A phenylalanine on one helix of the TipAS antibiotic-recognition domain-containing protein from Eubacteriales marks the site studied here, with several tyrosines nearby. The binder is a nanobody. All structures and binding effects described are computed predictions, not measurements.

Target sequence: MKGIVEQTELLTKHLTADLSRDTASPEVQEAVSNLIAFCEENNKGIDMGENYWPFTAESYQSNPIYIEVNDRKYGVGASKFIGNAIKEYIDRR

Starting nanobody: QVQLQESGGGLVQAGGSLRLSCAASGSISSLDPMTWYRQAPGKQREWVATMLNPRRIGYASSVEGRFTLSRDNAKNTVYLQMNSLKPEDTAVYYCNLQRYFLPYWGQGTQVTVSS

Backbone model:
Amino acid sequence: MKGIVEQTELLTKHLTADLSRDTASPEVQEAVSNLIAFCEENNKGIDMGENYWPFTAESYQSNPIYIEVNDRKYGVGASKFIGNAIKEYIDRR
Amino acid sequence: QVQLQESGGGLVQAGGSLRLSCAASGSISSLDPMTWYRQAPGKQREWVATMLNPRRIGYASSVEGRFTLSRDNAKNTVYLQMNSLKPEDTAVYYCNLQRYFLPYWGQGTQVTVSS
Repeated sequence: MKGIVEQTELLTKHLTADLSRDTASPEVQEAVSNLIAFCEENNKGIDMGENYWPFTAESYQSNPIYIEVNDRKYGVGASKFIGNAIKEYIDRR
Repeated sequence: QVQLQESGGGLVQAGGSLRLSCAASGSISSLDPMTWYRQAPGKQREWVATMLNPRRIGYASSVEGRFTLSRDNAKNTVYLQMNSLKPEDTAVYYCNLQRYFLPYWGQGTQVTVSS
């Protein structure tokens, strides 16, 4: 049985599989939408506020701890890639 | 791996003040975003305030000017100073730490504001 942490990491690995891709591409947007949907499903019934995803995107783009950890785990530039993908998702919703 | 514990709730008369604490344990960073939510009986949980980092703090309009977030990095604790309390502020207050796509929740602390 996969835990929430393991599934979140798997979905993040899918999202960051090719950091040269355009974050607005259908493949990247599907991957980030799956990750966001999984997070929201695990927090069902909680109103996380209108700022939750914008703050998440900003953290991935510019928080030095996010950048260090996620770039080490998923590749150089992965953190900003994730943040850009979230921002693109928000802009379309 | 991260455990959050709220404290500081209680019964207070309208116009009074309380300070809530959210103490974090485990491996955390002073830059991990921390958020307060509240849930009144029979209502949905609502956002109250977020400290994204020390320079980026946001408040719900219903509490802005009355509530203040602060952080003690040495104690891994975030505080919510609640002034000019109203009966409408009565709720269980929950703190949240966001780590990437993995939110962590405390068990809540009750605040009751009598008229």

Residues are numbered sequentially along each chain, not by an antibody scheme. Each design makes replacements in the best nanobody so far, called the parent sequence.

Problem: R56N replaces a CDR2 arginine that forms a salt bridge with target Glu58. Could you tell whether the variant gains or loses predicted affinity relative to the parent sequence?

Solution: It loses predicted affinity. Asn56 makes no steady contact, probably because it lacks arginine's reach and charge.

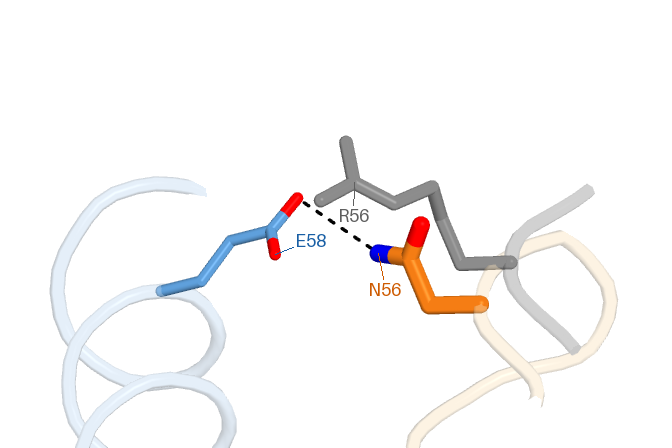
R56N, with the old side chain gray, the new one orange and target Glu58 blue. Throughout, dashed lines are the polar contacts of just the one model drawn; only those that persist from model to model count as bonds in the text.

Problem: L52I alters a CDR2 leucine resting against target Phe55 and Glu58. Explain whether modelled affinity rises or falls.

Solution: Modelled affinity falls. Ile52 keeps only the Phe55 contact, suggesting that branching nearer the backbone fits less well.

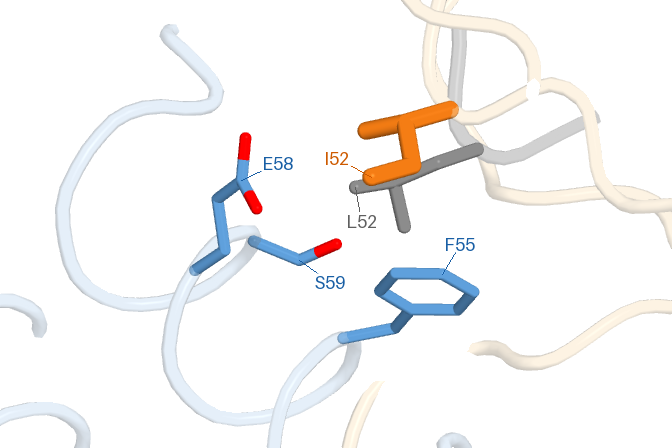
L52I beside target Phe55, Glu58 and Ser59.

Problem: Q98E and L102P change CDR3, where Gln98 touches target Tyr52 and hydrogen-bonds to Thr56, and Leu102 lies against target Val5 and Thr8. Do they reduce the binder's predicted hold?

Solution: Yes, the predicted hold is greatly reduced. The binder cannot be placed reliably, so no contacts explain why. A partly buried charge or a backbone constrained by proline could be responsible.

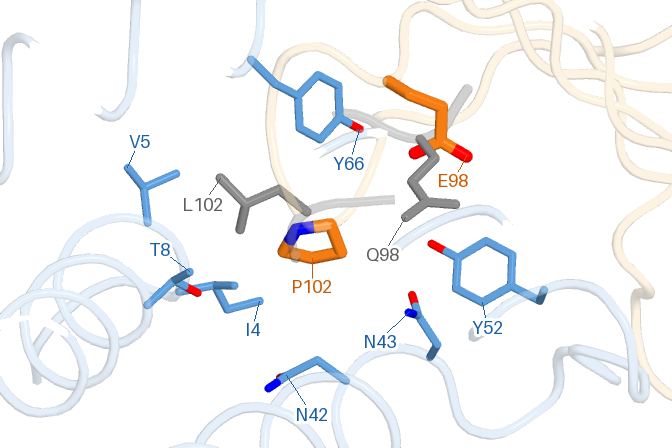
Q98E and L102P with target Val5, Thr8, Tyr52 and Tyr66.

Problem: R56Y puts tyrosine in place of the arginine paired with target Glu58. Would you expect a gain or a loss of affinity?

Solution: A loss is predicted. Tyr56 finds no lasting partner, so a large polar ring seems no substitute for positive charge.

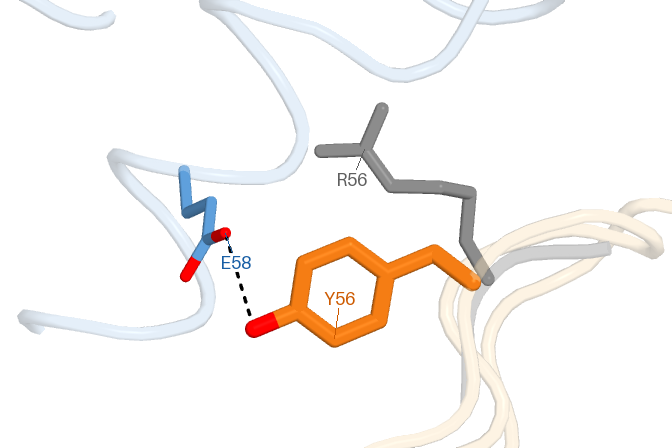
R56Y near target Glu58, with the old binder overlaid on the new pose.

Problem: L52S shortens the leucine touching target Phe55 and Glu58. Y100R replaces a CDR3 tyrosine that contacts target Tyr60, Tyr66 and Val69 and hydrogen-bonds to Tyr66 through its backbone. Explain how computed affinity responds.

Solution: Computed affinity drops sharply, and no trustworthy pose remains to inspect. Both replacements plausibly remove hydrophobic packing, but their effects cannot be separated.

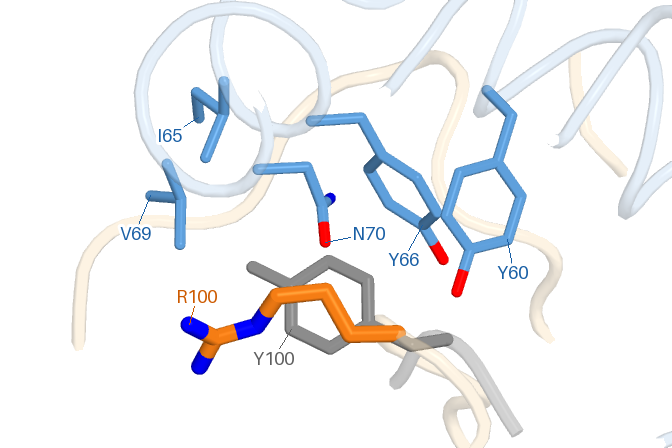
Y100R among target Tyr60, Tyr66 and Val69.

Problem: L31D changes a CDR1 leucine touching target Asn63 and Pro64, while L102G removes the side chain against target Val5 and Thr8. Does the modelled grip weaken?

Solution: Yes, the modelled grip is far weaker. The pose is too uncertain to read contacts from, though losing either leucine's nonpolar surface could contribute.

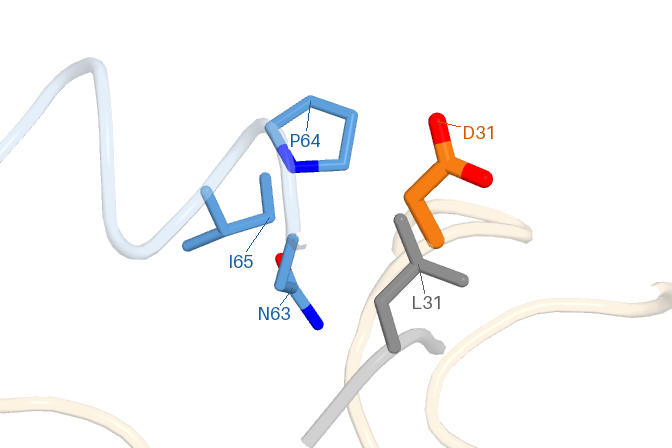
L31D beside target Asn63, Pro64 and Ile65.

Problem: G58R adds a side chain at a CDR2 position without steady contacts. F101M replaces a CDR3 ring lodged among target Leu35, Trp53, Tyr60, Ile82 and Ile86. Can you say whether affinity is gained or lost?

Solution: Predicted affinity is gained, and this becomes the parent sequence. Arg58 lies against target Phe55. Met101 gives up target Ile82 but adds Cys39 and Thr56. Flexible methionine may suit the pocket, or covering Phe55 may help; neither replacement is tested alone.

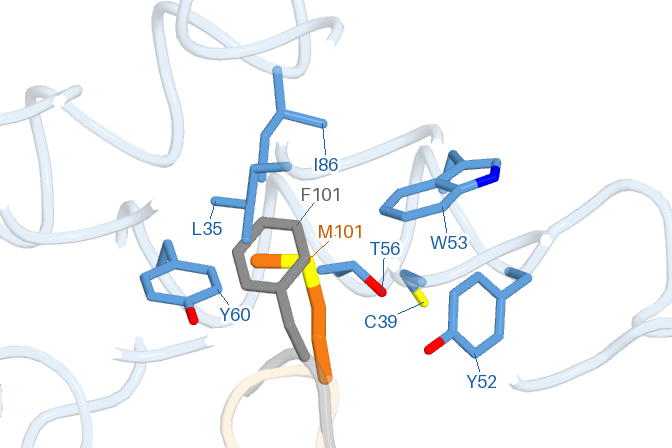
F101M among target Leu35, Cys39, Trp53, Thr56, Tyr60 and Ile86.

Problem: R56H replaces the partner of target Glu58, and R99K alters a CDR3 residue grazing target Tyr66. Explain whether the variant gains or loses affinity.

Solution: It loses computed affinity. Lys99 still grazes Tyr66, while His56 has no stable contact. The missing salt bridge is the likelier cause, since histidine is shorter and mostly neutral.

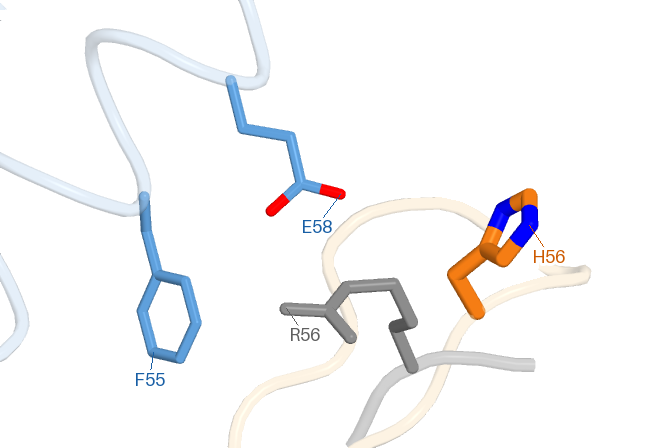
R56H near target Phe55 and Glu58.

Problem: D32L changes a CDR1 aspartate that brushes target Tyr66, and L102Y enlarges the leucine on target Val5 and Thr8. May I ask whether the hold is reduced?

Solution: Yes, the predicted hold is much reduced. Leu32 makes no steady contact, while Tyr102 keeps both neighbours and hydrogen-bonds to target Glu9. Some framework hydrogen bonds disappear, but the contacts do not clearly explain so large a loss.

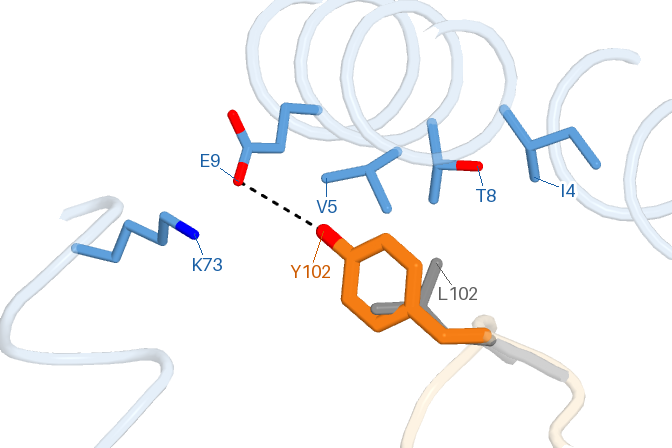
L102Y beside target Val5, Thr8 and Glu9.

Problem: S29R lengthens a CDR1 serine just reaching target Ile65, and Y100S removes the ring against target Tyr66 and Val69. Could you tell which way affinity moves?

Solution: Predicted affinity falls steeply. Arg29 now rests on Ile65, but Ser100 retains only glancing contacts and loses the backbone hydrogen bond to Tyr66. Losing the ring probably outweighs anything the arginine adds.

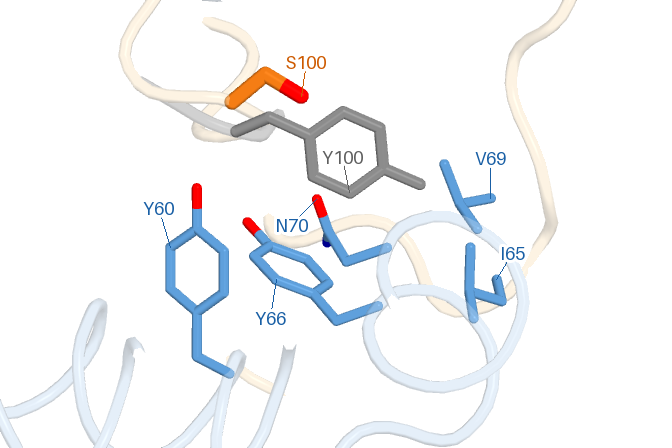
Y100S with target Tyr60, Ile65, Tyr66 and Val69.

Problem: R56F and R58I replace the arginines that meet target Glu58 and Phe55, respectively. Explain what happens to affinity.

Solution: Modelled affinity is far lower. Phe56 has no steady partner, and Ile58 touches target Asn51 instead of Phe55. Giving up both holds on this helix likely compounds the cost.

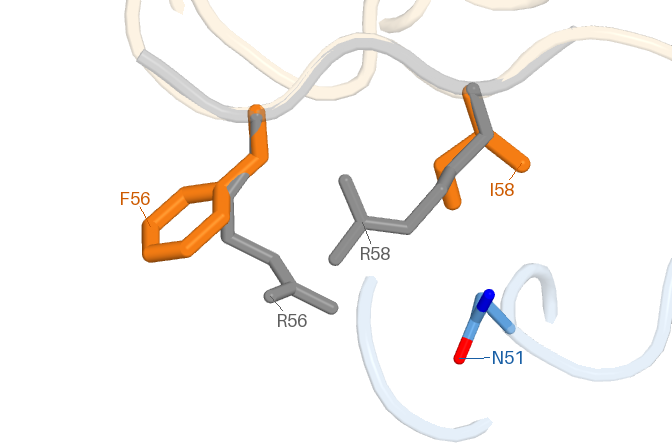
R58I and R56F with target Asn51, the old binder overlaid on the new pose.

Problem: Q98H changes a glutamine now touching target Tyr52, with a backbone hydrogen bond to Tyr66. P103F replaces a CDR3 proline against target Met1. Does the hold suffer?

Solution: Yes, the computed hold weakens. His98 keeps those contacts and adds target Thr56, and Phe103 meets target Cys39, Asn43, Met48 and Tyr52. Binder Tyr37 and Gln44 lose contacts, so the added bulk may shift the framework, though the cause is unclear.

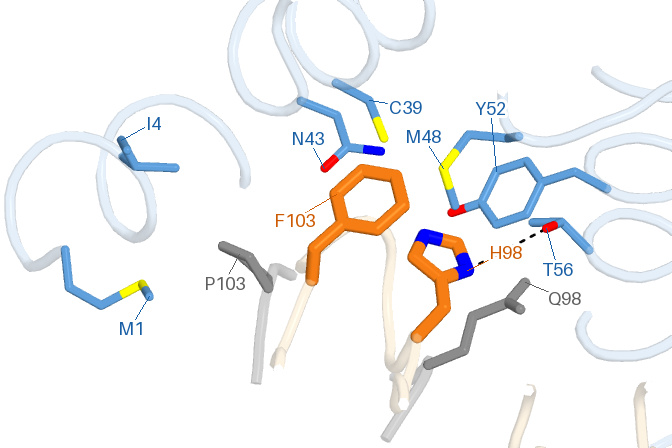
Q98H and P103F with target Cys39, Asn43, Met48, Tyr52 and Thr56.

Problem: D32P puts proline where aspartate skims target Tyr66. Would you predict a gain or a loss of affinity?

Solution: A large loss is predicted. Pro32 skims the same residue, so its own contacts explain little. As leucine here also features in a poor design, aspartate may support the loop's shape or polar surroundings.

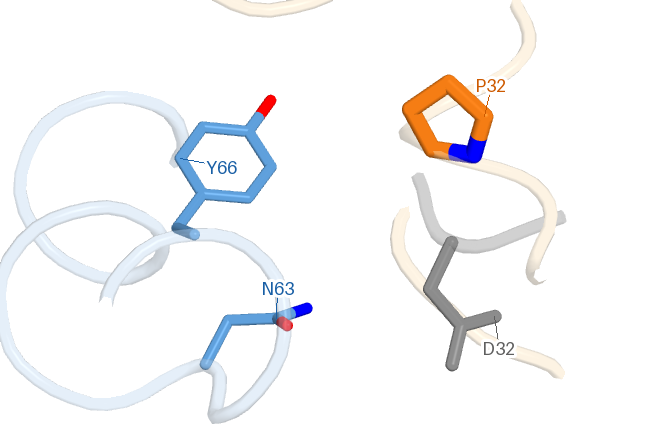
D32P near target Asn63 and Tyr66.

Problem: P33M replaces a CDR1 proline in slight contact with target Ser59 and Tyr66. Explain whether affinity is gained or lost.

Solution: Modelled affinity is gained, making this the parent sequence. Met33 settles against target Tyr52 and Phe55, and the backbones of binder Ser30 and Leu31 gain hydrogen bonds. A long nonpolar side chain probably suits these rings, and removing proline may let the loop adjust.

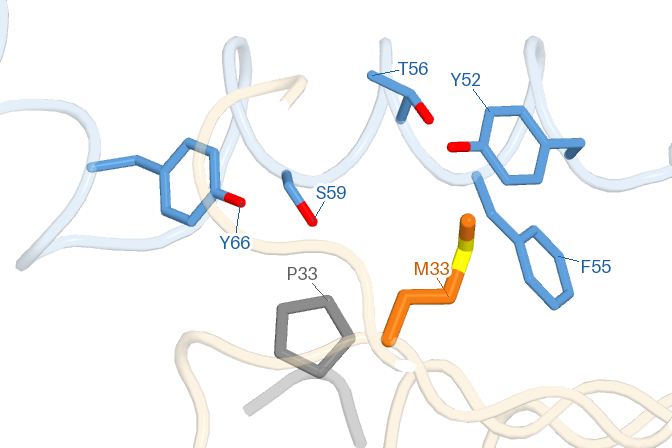
P33M with target Tyr52, Phe55, Ser59 and Tyr66.

Problem: L52Y replaces the leucine on target Phe55 and Glu58, and Q98R the glutamine now hydrogen-bonded to target Tyr52 and Thr56. Do they loosen the binder's hold?

Solution: Yes, the predicted hold is far looser. Binder Tyr52 keeps target Phe55 but trades Glu58 for Asn51. Arg98 preserves both hydrogen bonds, yet its bulk and charge may be costly in this space. Either replacement could be responsible.

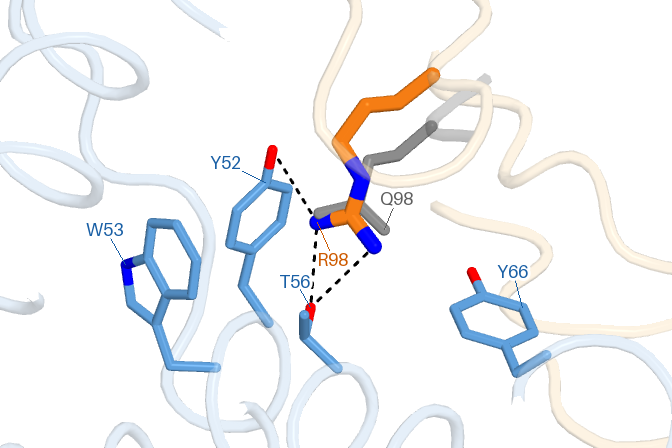
Q98R among target Tyr52, Trp53, Thr56 and Tyr66.

Problem: L52F puts phenylalanine in place of that same leucine on target Phe55 and Glu58. Could you tell whether it gains or loses affinity?

Solution: Neither; predicted affinity is about the same, and the parent sequence stays. Phe52 touches both residues, which isoleucine and tyrosine do not, suggesting that spanning the pair matters.

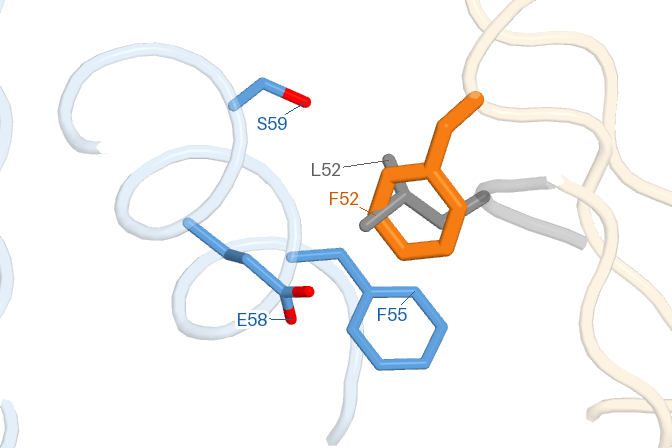
L52F beside target Phe55, Glu58 and Ser59.

Problem: R99L changes the arginine grazing target Tyr66, and P103N the proline now against target Asn42 and Asn43. Explain whether affinity rises or falls.

Solution: Computed affinity rises, and both replacements are kept. Leu99 still only grazes Tyr66, while Asn103 touches target Asn43 and hydrogen-bonds to Tyr52. Binder Asp32 also gains a hydrogen bond to target Asn63. These polar contacts may explain the gain, although neither replacement is isolated.

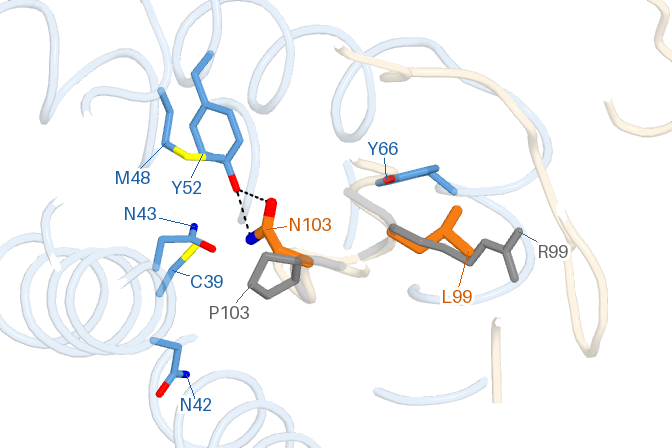
P103N and R99L with target Asn42, Asn43, Tyr52 and Tyr66.

The best design overall carries P33M, G58R, R99L, F101M and P103N. It is predicted to bind far better than the starting nanobody, with a confidently modelled interface.

Final nanobody: QVQLQESGGGLVQAGGSLRLSCAASGSISSLDMMTWYRQAPGKQREWVATMLNPRRIRYASSVEGRFTLSRDNAKNTVYLQMNSLKPEDTAVYYCNLQLYMLNYWGQGTQVTVSS

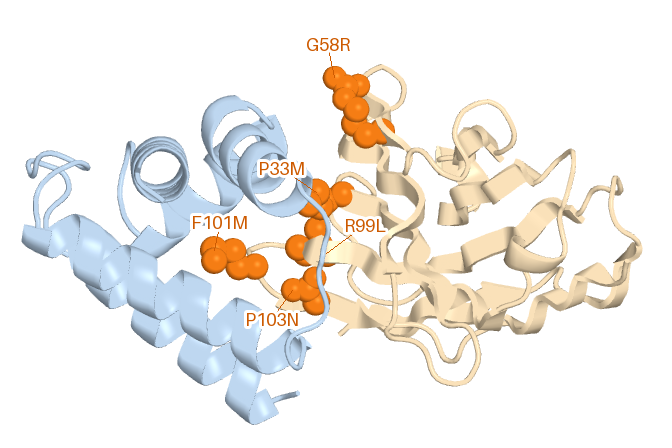
The final complex, with the target pale blue, the binder pale orange and side chains that differ from the start as orange spheres.

The predictions favor a CDR3 that combines nonpolar packing with neutral hydrogen-bonding groups. Binder Met101 fills the pocket around target Leu35, Trp53 and Tyr60, Tyr100 covers target Tyr66 and Val69, and Leu102 meets target Val5 and Thr8. The amides of binder Gln98 and Asn103 suit target Tyr52.

Around target Phe55, they favor long or hydrophobic binder side chains: Met33, Arg58, and leucine or phenylalanine at 52. They also favor keeping binder Arg56 opposite target Glu58 and Asp32 near target Asn63, while framework Tyr37, Arg45 and Trp105 cover the target loop bearing Ile46 and Met48.

They argue against neutral replacements at binder position 56, isoleucine at 52 and proline at 32. Less certainly, because the evidence comes from paired replacements, they disfavor charge at 98, losing the ring at 100, and glycine, proline or tyrosine at 102.